Scientist: The target is a BON domain-containing protein from Armatimonadota: MPAVNKEAMLRVRALVNRRYVDASLLNIHVIGGTVHFTGVLRHLRNHPDIDLRAEMEHITHIVRQQPGLREVIWDVTVRD

The starting binder is an antibody Fv: VH: QVQLQESGPGLVKPSETLSLTCTVSGFSLSKSAVHWVRQAPGKGLEWLGVINYKGETKYNTPFTSRLTISVDTSKNQFSLKLSSVTAADTAVYYCARSHSTPFTHWGQGTLVTVSS VL: EIVLTQSPDFQSVTPKEKVTITCRASQSVYDDLHWYQQKPDQSPKLLIKHATTLLSGIPSRFSGSGSGTDFTLTINSLEAEDAATYYCQQKDNGLYTFGQGTKLEIK

Backbone model:
């Protein structure tokens, strides 16, 4: 089985937590330099200006800048 | 071809209500928010507030008692009302579209002068 | 409230020179810092989003750097059309603020 990179997963979680999104139901797995997002991404209260898909693009950009991370796969339900 | 266009009276008397409309086209209202920003002559940019297509708003702190932003999605129109104006409210008023936090498109601006 | 302080307020510059404008945030804004250009009698235009990402159609002589509290906009070889006022912008706790602006003039 490919190795799960828990340290990279925790770093990615920290990056996501800085965004204006509700990621409480988001699952993050890092395997072989690929970040997999599954679960649900929801809109935060009191942020009428936030578009979740634009935030997903921003998160992808940040993750690809991290050492050893090259790919991002989104397999999430987006709830506005 | 995203477009935003401000309109409204260019002259408003002190103590009255400044009322502006922003008419938009070329983008999905459900994926965007519309902001109002003003710029006094020779001064910097001042954010006033934001509204989304559901009518949910957030206002800059100094304006919470005087500012109302609203939307009519059937007309693709966003409105700004600023009550009890003084000369300090003289400015060019812009509406701007955001896709999340950056303001990606701006209207041309409309000058509103507050004068007796 | 986060205050954005730009430096300098004004700069008179010669074409072809490298120009650096700074924006300092009073608290960390991570990479949530955007740069706008406003030419005389025009609306602002987004140049750089998220500190470093150049928008499509913006000349490559523009670049952005920084994260946290200290941000820089660089014009590597100034052209006459770059004479404008430049603003940084951030969002914190639902509220947006702009820096006070940096005006560039051609010598």
């Amino acid at each position: 089985m490919p190795a799960v990179n828990k340290e990279a997963m925790l770093r990615v979680r920290a990056l996501v937590n800085r965004r204006y999104v509700d990621a409480s139901l988001l699952n993050i797995h890092v395997i072989g330099g690929t970040v997999h997002f599954t679960g649900v991404l929801r809109h935060l209260r009191n942020h009428p200006d936030i578009d979740l898909r634009a935030e997903m693009e921003h998160i992808t950009h940040i993750v690809r800048q991290q050492p050893g991370l090259r790919e991002v796969i989104w397999d999430v339900t987006v709830r506005d | 071809q995203v477009q935003l266009q401000e309109s409204g009276p260019g002259l408003v008397k002190p103590s009255e209500t400044l009322s502006l409309t922003c008419t938009v086209s070329g983008f999905s209202l459900s994926k965007s928010a519309v902001h109002w920003v003003r710029q006094a002559p020779g001064k910097g940019l001042e954010w006033l507030g934001v509204i989304n297509y559901k009518g949910e708003t957030k206002y800059n702190t100094p304006f919470t008692s005087r500012l109302t932003i609203s939307v009519d999605t059937s007309k693709n129109q966003f409105s700004l009302k600023l009550s009890s104006v003084t000369a300090a409210d003289t400015a060019v008023y812009y509406c701007a579209r955001s896709h999340s936090t950056p303001f990606t498109h701006w209207g041309q601006g409309t000058l509103v002068t507050v004068s007796s | 409230e986060i205050v954005l302080t730009q430096s300098p307020d004004f700069q008179s510059v010669t074409p072809k020179e490298k120009v650096t404008i700074t924006c300092r945030a009073s608290q960390s804004v991570y990479d949530d810092l955007h740069w706008y250009q406003q030419k005389p009698d025009q609306s602002p235009k987004l140049l750089i989003k998220h500190a470093t990402t150049l928008l499509s159609g913006i000349p490559s002589r523009f670049s952005g750097s920084g994260s946290g509290t200290d941000f820089t906009l660089t014009i590597n070889s100034l052209e006459a059309e770059d004479a404008a006022t430049y603003y940084c912008q951030q969002k914190d706790n639902g509220l947006y603020t702009f820096g006070q602006g940096t005006k560039l003039e051609i010598k």

Where does it sit?

Colleague: Everything said here about binding is inferred from predicted structures, with nothing measured. HC and LC mark the binder's heavy and light chains, and numbering is sequential along each chain.

The site centres on the target loop from His47 to Asp51. There, Asp49 meets HC Ala33, LC Lys91 and LC Tyr96. HC CDR3 reaches target Asp51, Ala54 and Glu55, while the LC also covers target Arg18, Arg19, Tyr20 and His58.

Scientist: What happens with HC Lys58Tyr + LC Tyr30Trp + LC His50Asp?

Colleague: HC Lys58 in CDR2 grazes target Asn46 and Pro48, LC Tyr30 in CDR1 rests against target Arg18, and LC His50 in CDR2 against target His58. Together the changes are predicted to impair binding, so the start remains the running best. HC Tyr58 makes fuller contact and both LC replacements keep their partners, but LC Lys91 loses its hydrogen bond to target His47. This candidate cannot show which change is responsible.

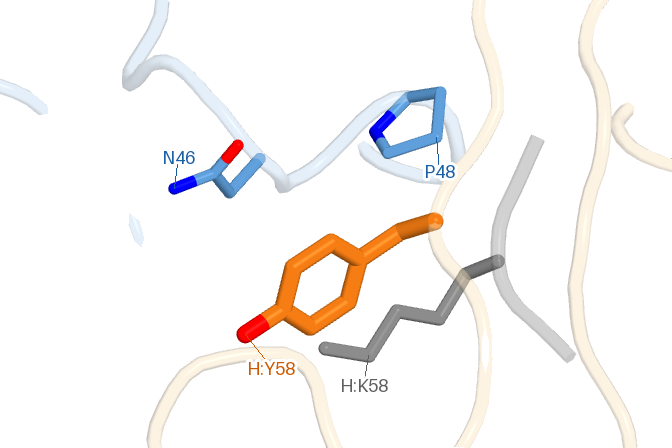
HC Lys58Tyr beside target Asn46 and Pro48, with the old side chain gray, the new one orange and target residues blue. Only one of the repeated predictions is pictured each time, with dashes for its possible hydrogen bonds; the description keeps to bonds found in a majority of the models.

Scientist: And HC Glu56Arg?

Colleague: This CDR2 glutamate only brushes target Pro48. Predicted affinity rises, and the candidate becomes the running best. The arginine lies against target Arg45 despite their like charges. Arginines can stack their flat guanidinium groups, which may help here, as may removing a negative charge near an acidic loop.

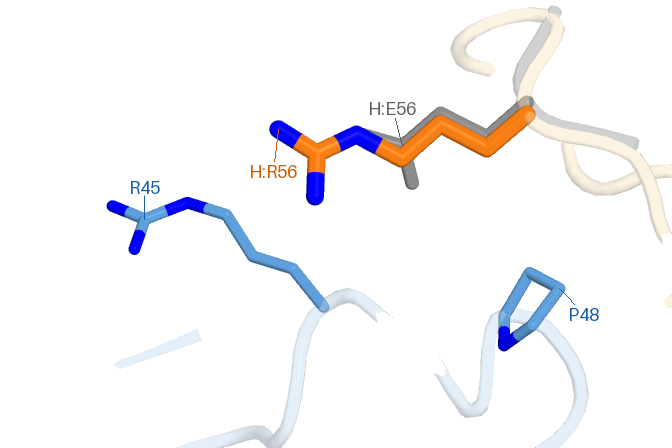
HC Glu56Arg with target Arg45 and Pro48.

Scientist: Building on that, what does LC Tyr30Arg do?

Colleague: It replaces the ring resting on target Arg18, and computed binding goes down. The arginine keeps that contact and adds hydrogen bonds to the target's Arg18 backbone and Tyr20. Those bonds may not repay the cost of placing a flexible cation beside target Arg18 and Arg19.

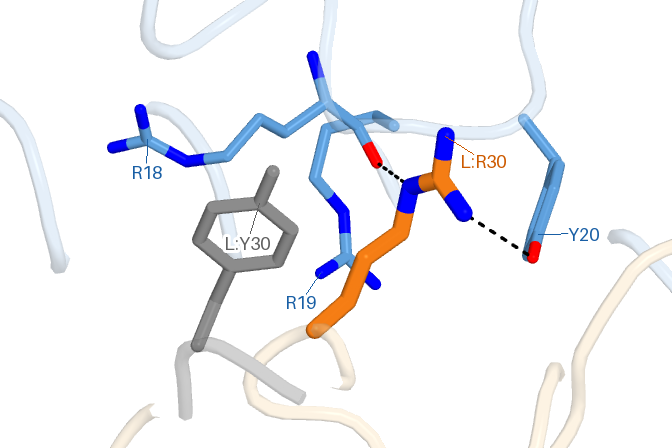
LC Tyr30Arg with target Arg18, Arg19 and Tyr20.

Scientist: How about LC Lys91Leu?

Colleague: This CDR3 lysine leans on target Tyr20, hydrogen-bonds to His47 and forms a salt bridge with Asp49. The candidate underperforms in silico. Leucine still touches target Tyr20 and His47, but its side chain offers neither the hydrogen bond nor the charge, which probably explains the loss.

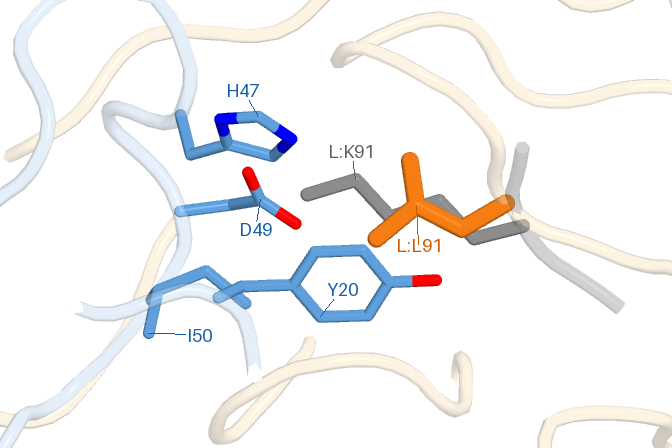
LC Lys91Leu with target Tyr20, His47, Asp49 and Ile50.

Scientist: What about LC Tyr30Trp by itself?

Colleague: The tyrosine's partner is again target Arg18. Predicted affinity falls. Tryptophan makes the same contact, so the contacts offer no explanation, though the larger ring may fit less comfortably.

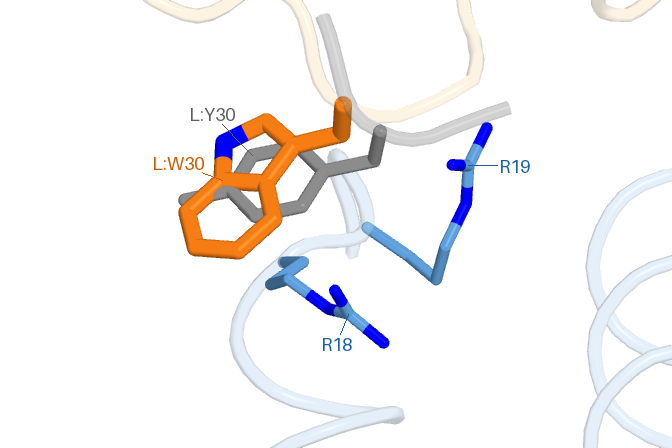
LC Tyr30Trp with target Arg18 and Arg19.

Scientist: How does HC His99Gly + LC Lys91Tyr + LC Leu95Ile fare?

Colleague: All lie in the CDR3 loops. HC His99 hydrogen-bonds to target Asp51 and touches Ala54, LC Lys91 pairs with target Asp49, and LC Leu95 has no lasting contact. Predicted affinity decreases. The glycine bonds to target Asp51 through the backbone, the isoleucine remains uninvolved, and the tyrosine keeps the bond to target His47 but lacks the salt bridge. Poorer pairing with the aspartates is plausible, although the changes aren't separated.

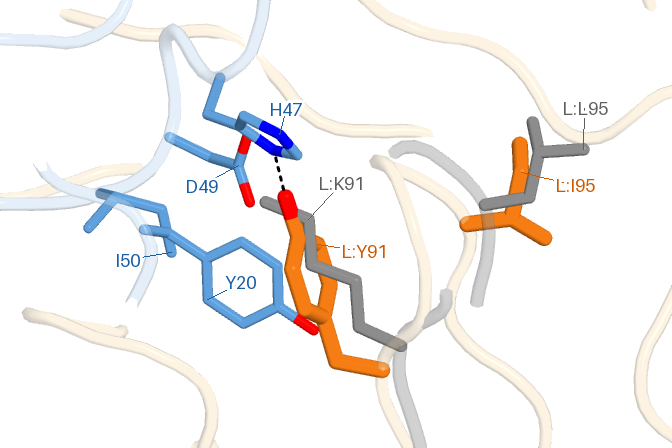
LC Lys91Tyr + LC Leu95Ile with target Tyr20, His47, Asp49 and Ile50.

Scientist: What comes of HC Arg56Ser?

Colleague: The arginine lies alongside target Arg45, and swapping it is predicted to impair binding. Serine merely skims target Pro48 and is presumably too short to reach Arg45.

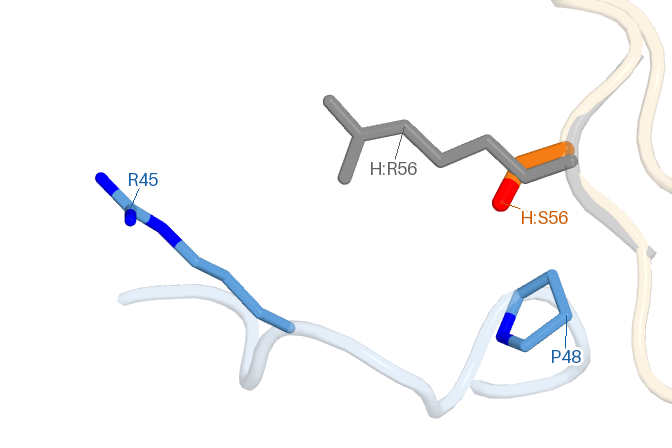
HC Arg56Ser with target Arg45 and Pro48.

Scientist: And HC Arg56Leu?

Colleague: Starting from the same contact with target Arg45, computed binding goes down. Leucine also makes only glancing contact with target Pro48. Since both neutral replacements fall short, arginine seems to contribute something beyond removing the original glutamate.

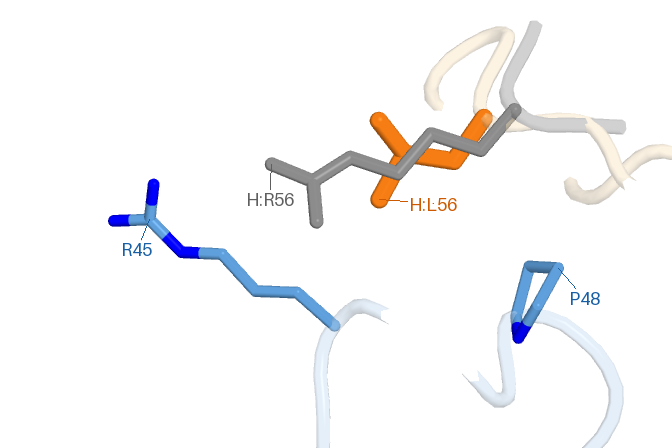
HC Arg56Leu with target Arg45 and Pro48.

Scientist: What about HC Lys31Asn + HC Ala33Lys + HC Thr101Trp?

Colleague: In CDR1, HC Lys31 grazes target Asp51 and HC Ala33 sits against target Asp49. In CDR3, HC Thr101 lightly touches target Asp49 and Ile50. Predicted affinity falls sharply. The binder cannot be placed reliably, so there are no new contacts to interpret. Large side chains might crowd the target loop, but no single change can be blamed.

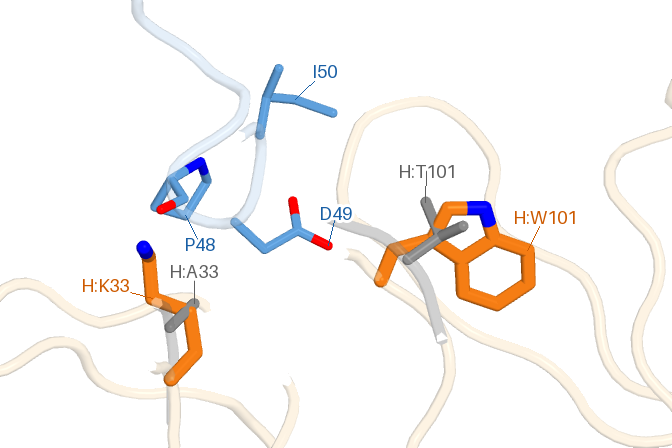
HC Ala33Lys + HC Thr101Trp with target Pro48, Asp49 and Ile50.

Scientist: What does HC Ser100Thr do?

Colleague: This CDR3 serine hydrogen-bonds to the target's Asp51 backbone and to Glu55. Threonine underperforms in silico. It keeps the backbone bond and touches target Ala54 and Glu55, but the hydrogen bond to Glu55 disappears. The added methyl may turn the hydroxyl away from that partner.

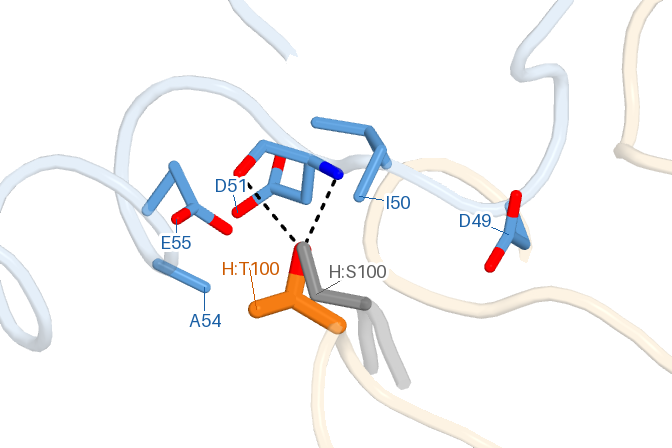
HC Ser100Thr with target Asp49, Ile50, Asp51, Ala54 and Glu55.

Scientist: And LC His50Asn?

Colleague: The histidine rests against target His58, on a helix. Predicted affinity decreases. Asparagine still touches that residue, so the cause is unclear. Perhaps a ring lies against another ring better than a small amide does.

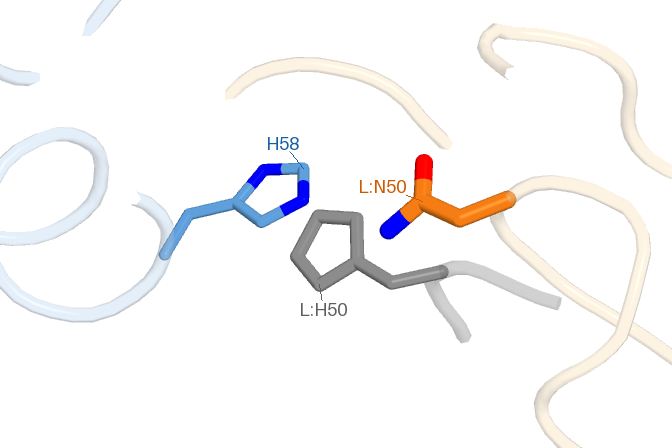
LC His50Asn with target His58.

Scientist: How does HC Ala33Val turn out?

Colleague: The alanine sits against target Asp49, and the change is predicted to impair binding. Valine retains that contact, but HC His99 no longer nestles against target Asp51, and HC Ser100 loses its bond to that residue's backbone. Extra bulk probably nudges the target loop away from HC CDR3.

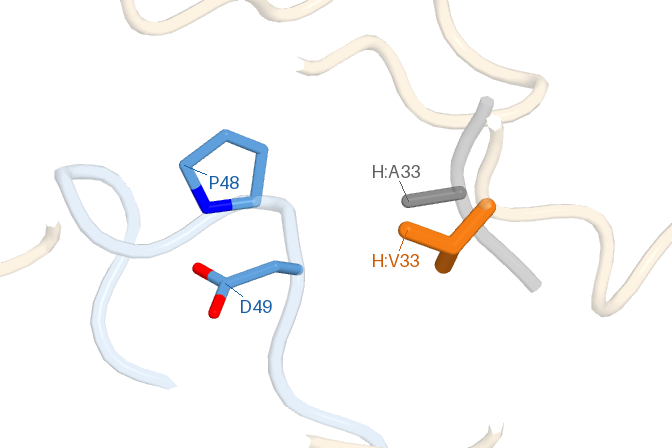
HC Ala33Val with target Pro48 and Asp49.

Scientist: What about HC His99Arg?

Colleague: The histidine hydrogen-bonds to target Asp51 and lies against it and Ala54. This candidate outperforms the running best in silico and takes its place. Arginine keeps both neighbours and forms salt bridges with target Asp51 and Glu57. HC Ser100 also gains a backbone hydrogen bond with target Asp49 and contact with Ile50. A long, positive side chain appears well suited to spanning these acids.

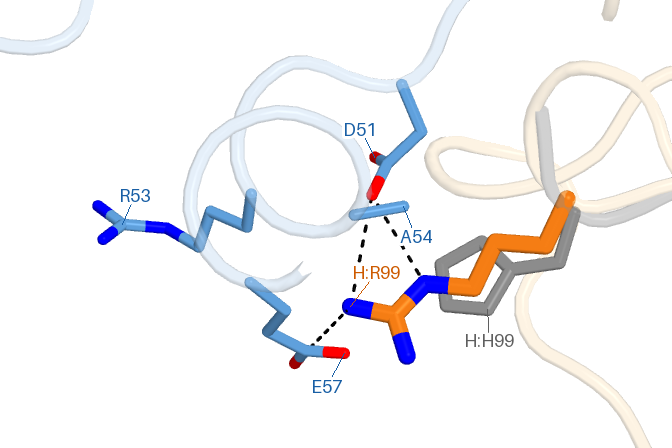
HC His99Arg with target Asp51, Arg53, Ala54 and Glu57.

Scientist: With that carried forward, what does HC Val50Gly do?

Colleague: This CDR2 valine makes only faint contact with target Pro48 and Asp49. Computed binding goes down steeply. Glycine has no stable contact, and others vanish too: HC Arg56 with target Arg45, HC Ser100 with target Ile50, and the LC Asn93 backbone with target Tyr20. The valine likely supports the shape of the binding surface, which a cavity or a looser backbone would disturb.

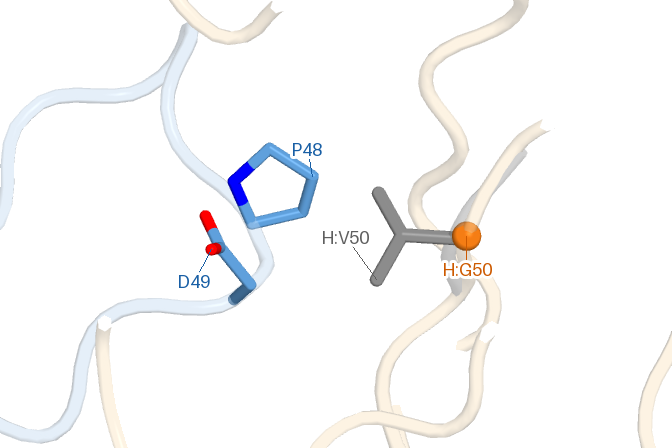
HC Val50Gly with target Pro48 and Asp49.

Scientist: How about HC Leu29Ser + HC Ser32Arg + LC Asn93Gly?

Colleague: Neither of these HC CDR1 residues touches the target consistently, while LC Asn93 in CDR3 bonds to target Tyr20 through its backbone. Predicted affinity increases, making this the running best. HC Arg32 forms a salt bridge with target Asp51, HC Ser29 stays out of contact, and LC Gly93 preserves the backbone bond. HC Lys54 also gains a hydrogen bond to the backbone of target Asp80. The salt bridge could contribute, but the credit belongs to the set.

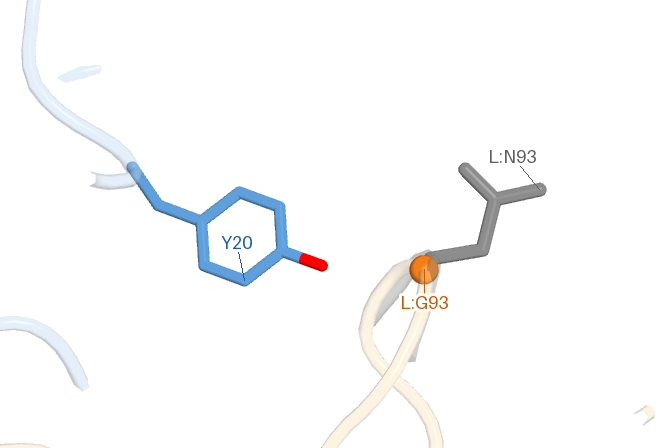
LC Asn93Gly with target Tyr20.

Scientist: Then what happens with HC Arg32Phe?

Colleague: The arginine pairs with target Asp51. Predicted affinity is about the same, and the running best stands. Phenylalanine finds no steady partner, while HC Lys31 gains a salt bridge with target Asp80 and HC Lys58 settles against target Pro48. Either the arginine's bridge adds little or these contacts compensate.

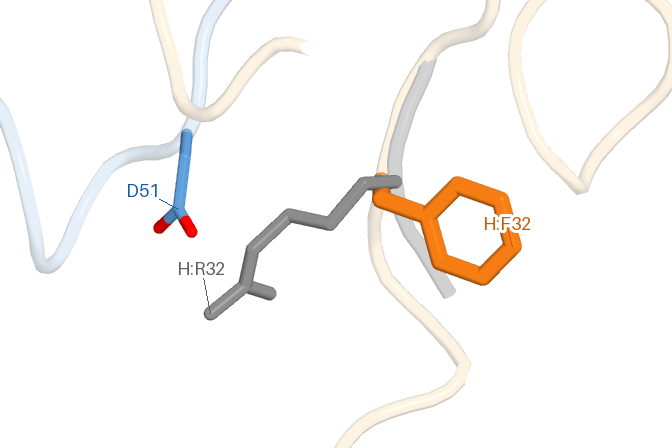
HC Arg32Phe with target Asp51.

Scientist: And LC Lys91Arg?

Colleague: The lysine engages target Tyr20, His47 and Asp49. Computed binding is essentially unchanged, so lysine stays. Arginine preserves the hydrogen bond and salt bridge and also touches target Ile50, while HC Ser100 loses its contacts with target Asp49 and Ile50. Alongside the leucine and tyrosine candidates, this suggests that positive charge is what matters here.

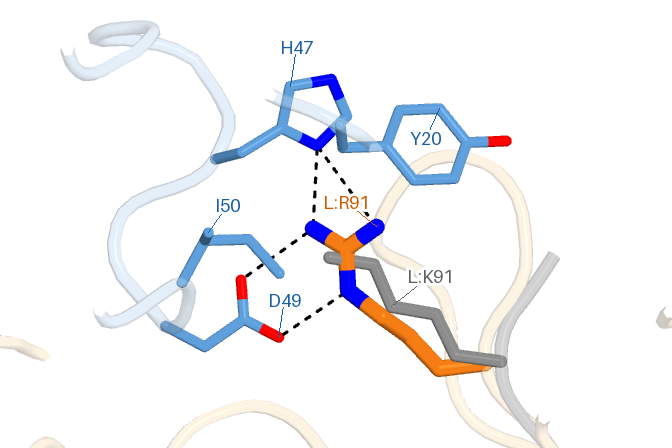
LC Lys91Arg with target Tyr20, His47, Asp49 and Ile50.

Scientist: What does LC Tyr96Lys do?

Colleague: This CDR3 tyrosine lies against target Asp49 and hydrogen-bonds to it. Predicted affinity falls. Lysine makes a salt bridge there but loses the ring's close fit. With LC Lys91 already paired to that aspartate, another charge may be worth less than the ring.

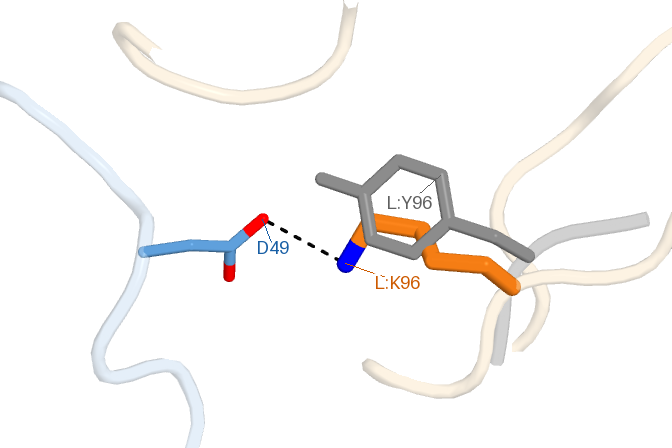
LC Tyr96Lys with target Asp49.

Scientist: Which design comes out best overall?

Colleague: It carries HC Leu29Ser + HC Ser32Arg + HC Glu56Arg + HC His99Arg + LC Asn93Gly. Its predicted affinity is far above that of the start, and its interface is modelled with confidence. Its sequence is: VH: QVQLQESGPGLVKPSETLSLTCTVSGFSSSKRAVHWVRQAPGKGLEWLGVINYKGRTKYNTPFTSRLTISVDTSKNQFSLKLSSVTAADTAVYYCARSRSTPFTHWGQGTLVTVSS VL: EIVLTQSPDFQSVTPKEKVTITCRASQSVYDDLHWYQQKPDQSPKLLIKHATTLLSGIPSRFSGSGSGTDFTLTINSLEAEDAATYYCQQKDGGLYTFGQGTKLEIK

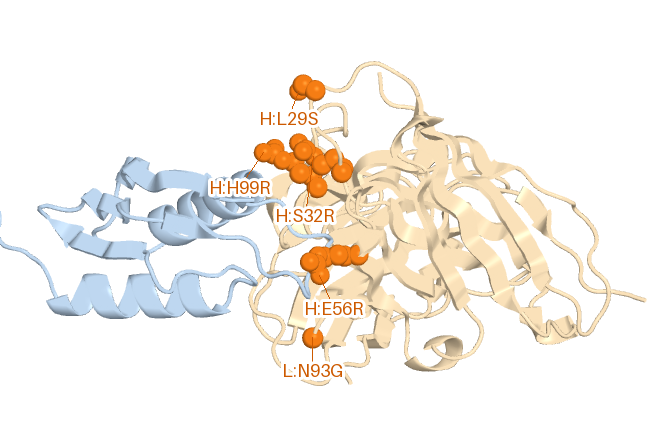
The whole final complex, with the target pale blue, the binder pale orange and side chains that differ from the start as orange spheres.

Scientist: So what does this target want from a binder?

Colleague: The predictions favor well-placed positive charges around its acidic loop: lysine or arginine at LC 91 for target Asp49, and arginine at HC 99 for target Asp51 and Glu57. They also favor arginine at HC 56, against target Arg45, whereas HC 32 accepts arginine or phenylalanine.

Close to the loop, they prefer small residues, HC Ala33 and HC Ser100, with HC Val50 as likely support. On the LC they favor the existing rings: Tyr30 against target Arg18, His50 against target His58, and Tyr96 against target Asp49.

They argue against adding bulk at HC 33 or 100, hollowing out HC 50, neutralizing LC 91, or trading those rings for charged side chains, even when the trade brings a new hydrogen bond or salt bridge.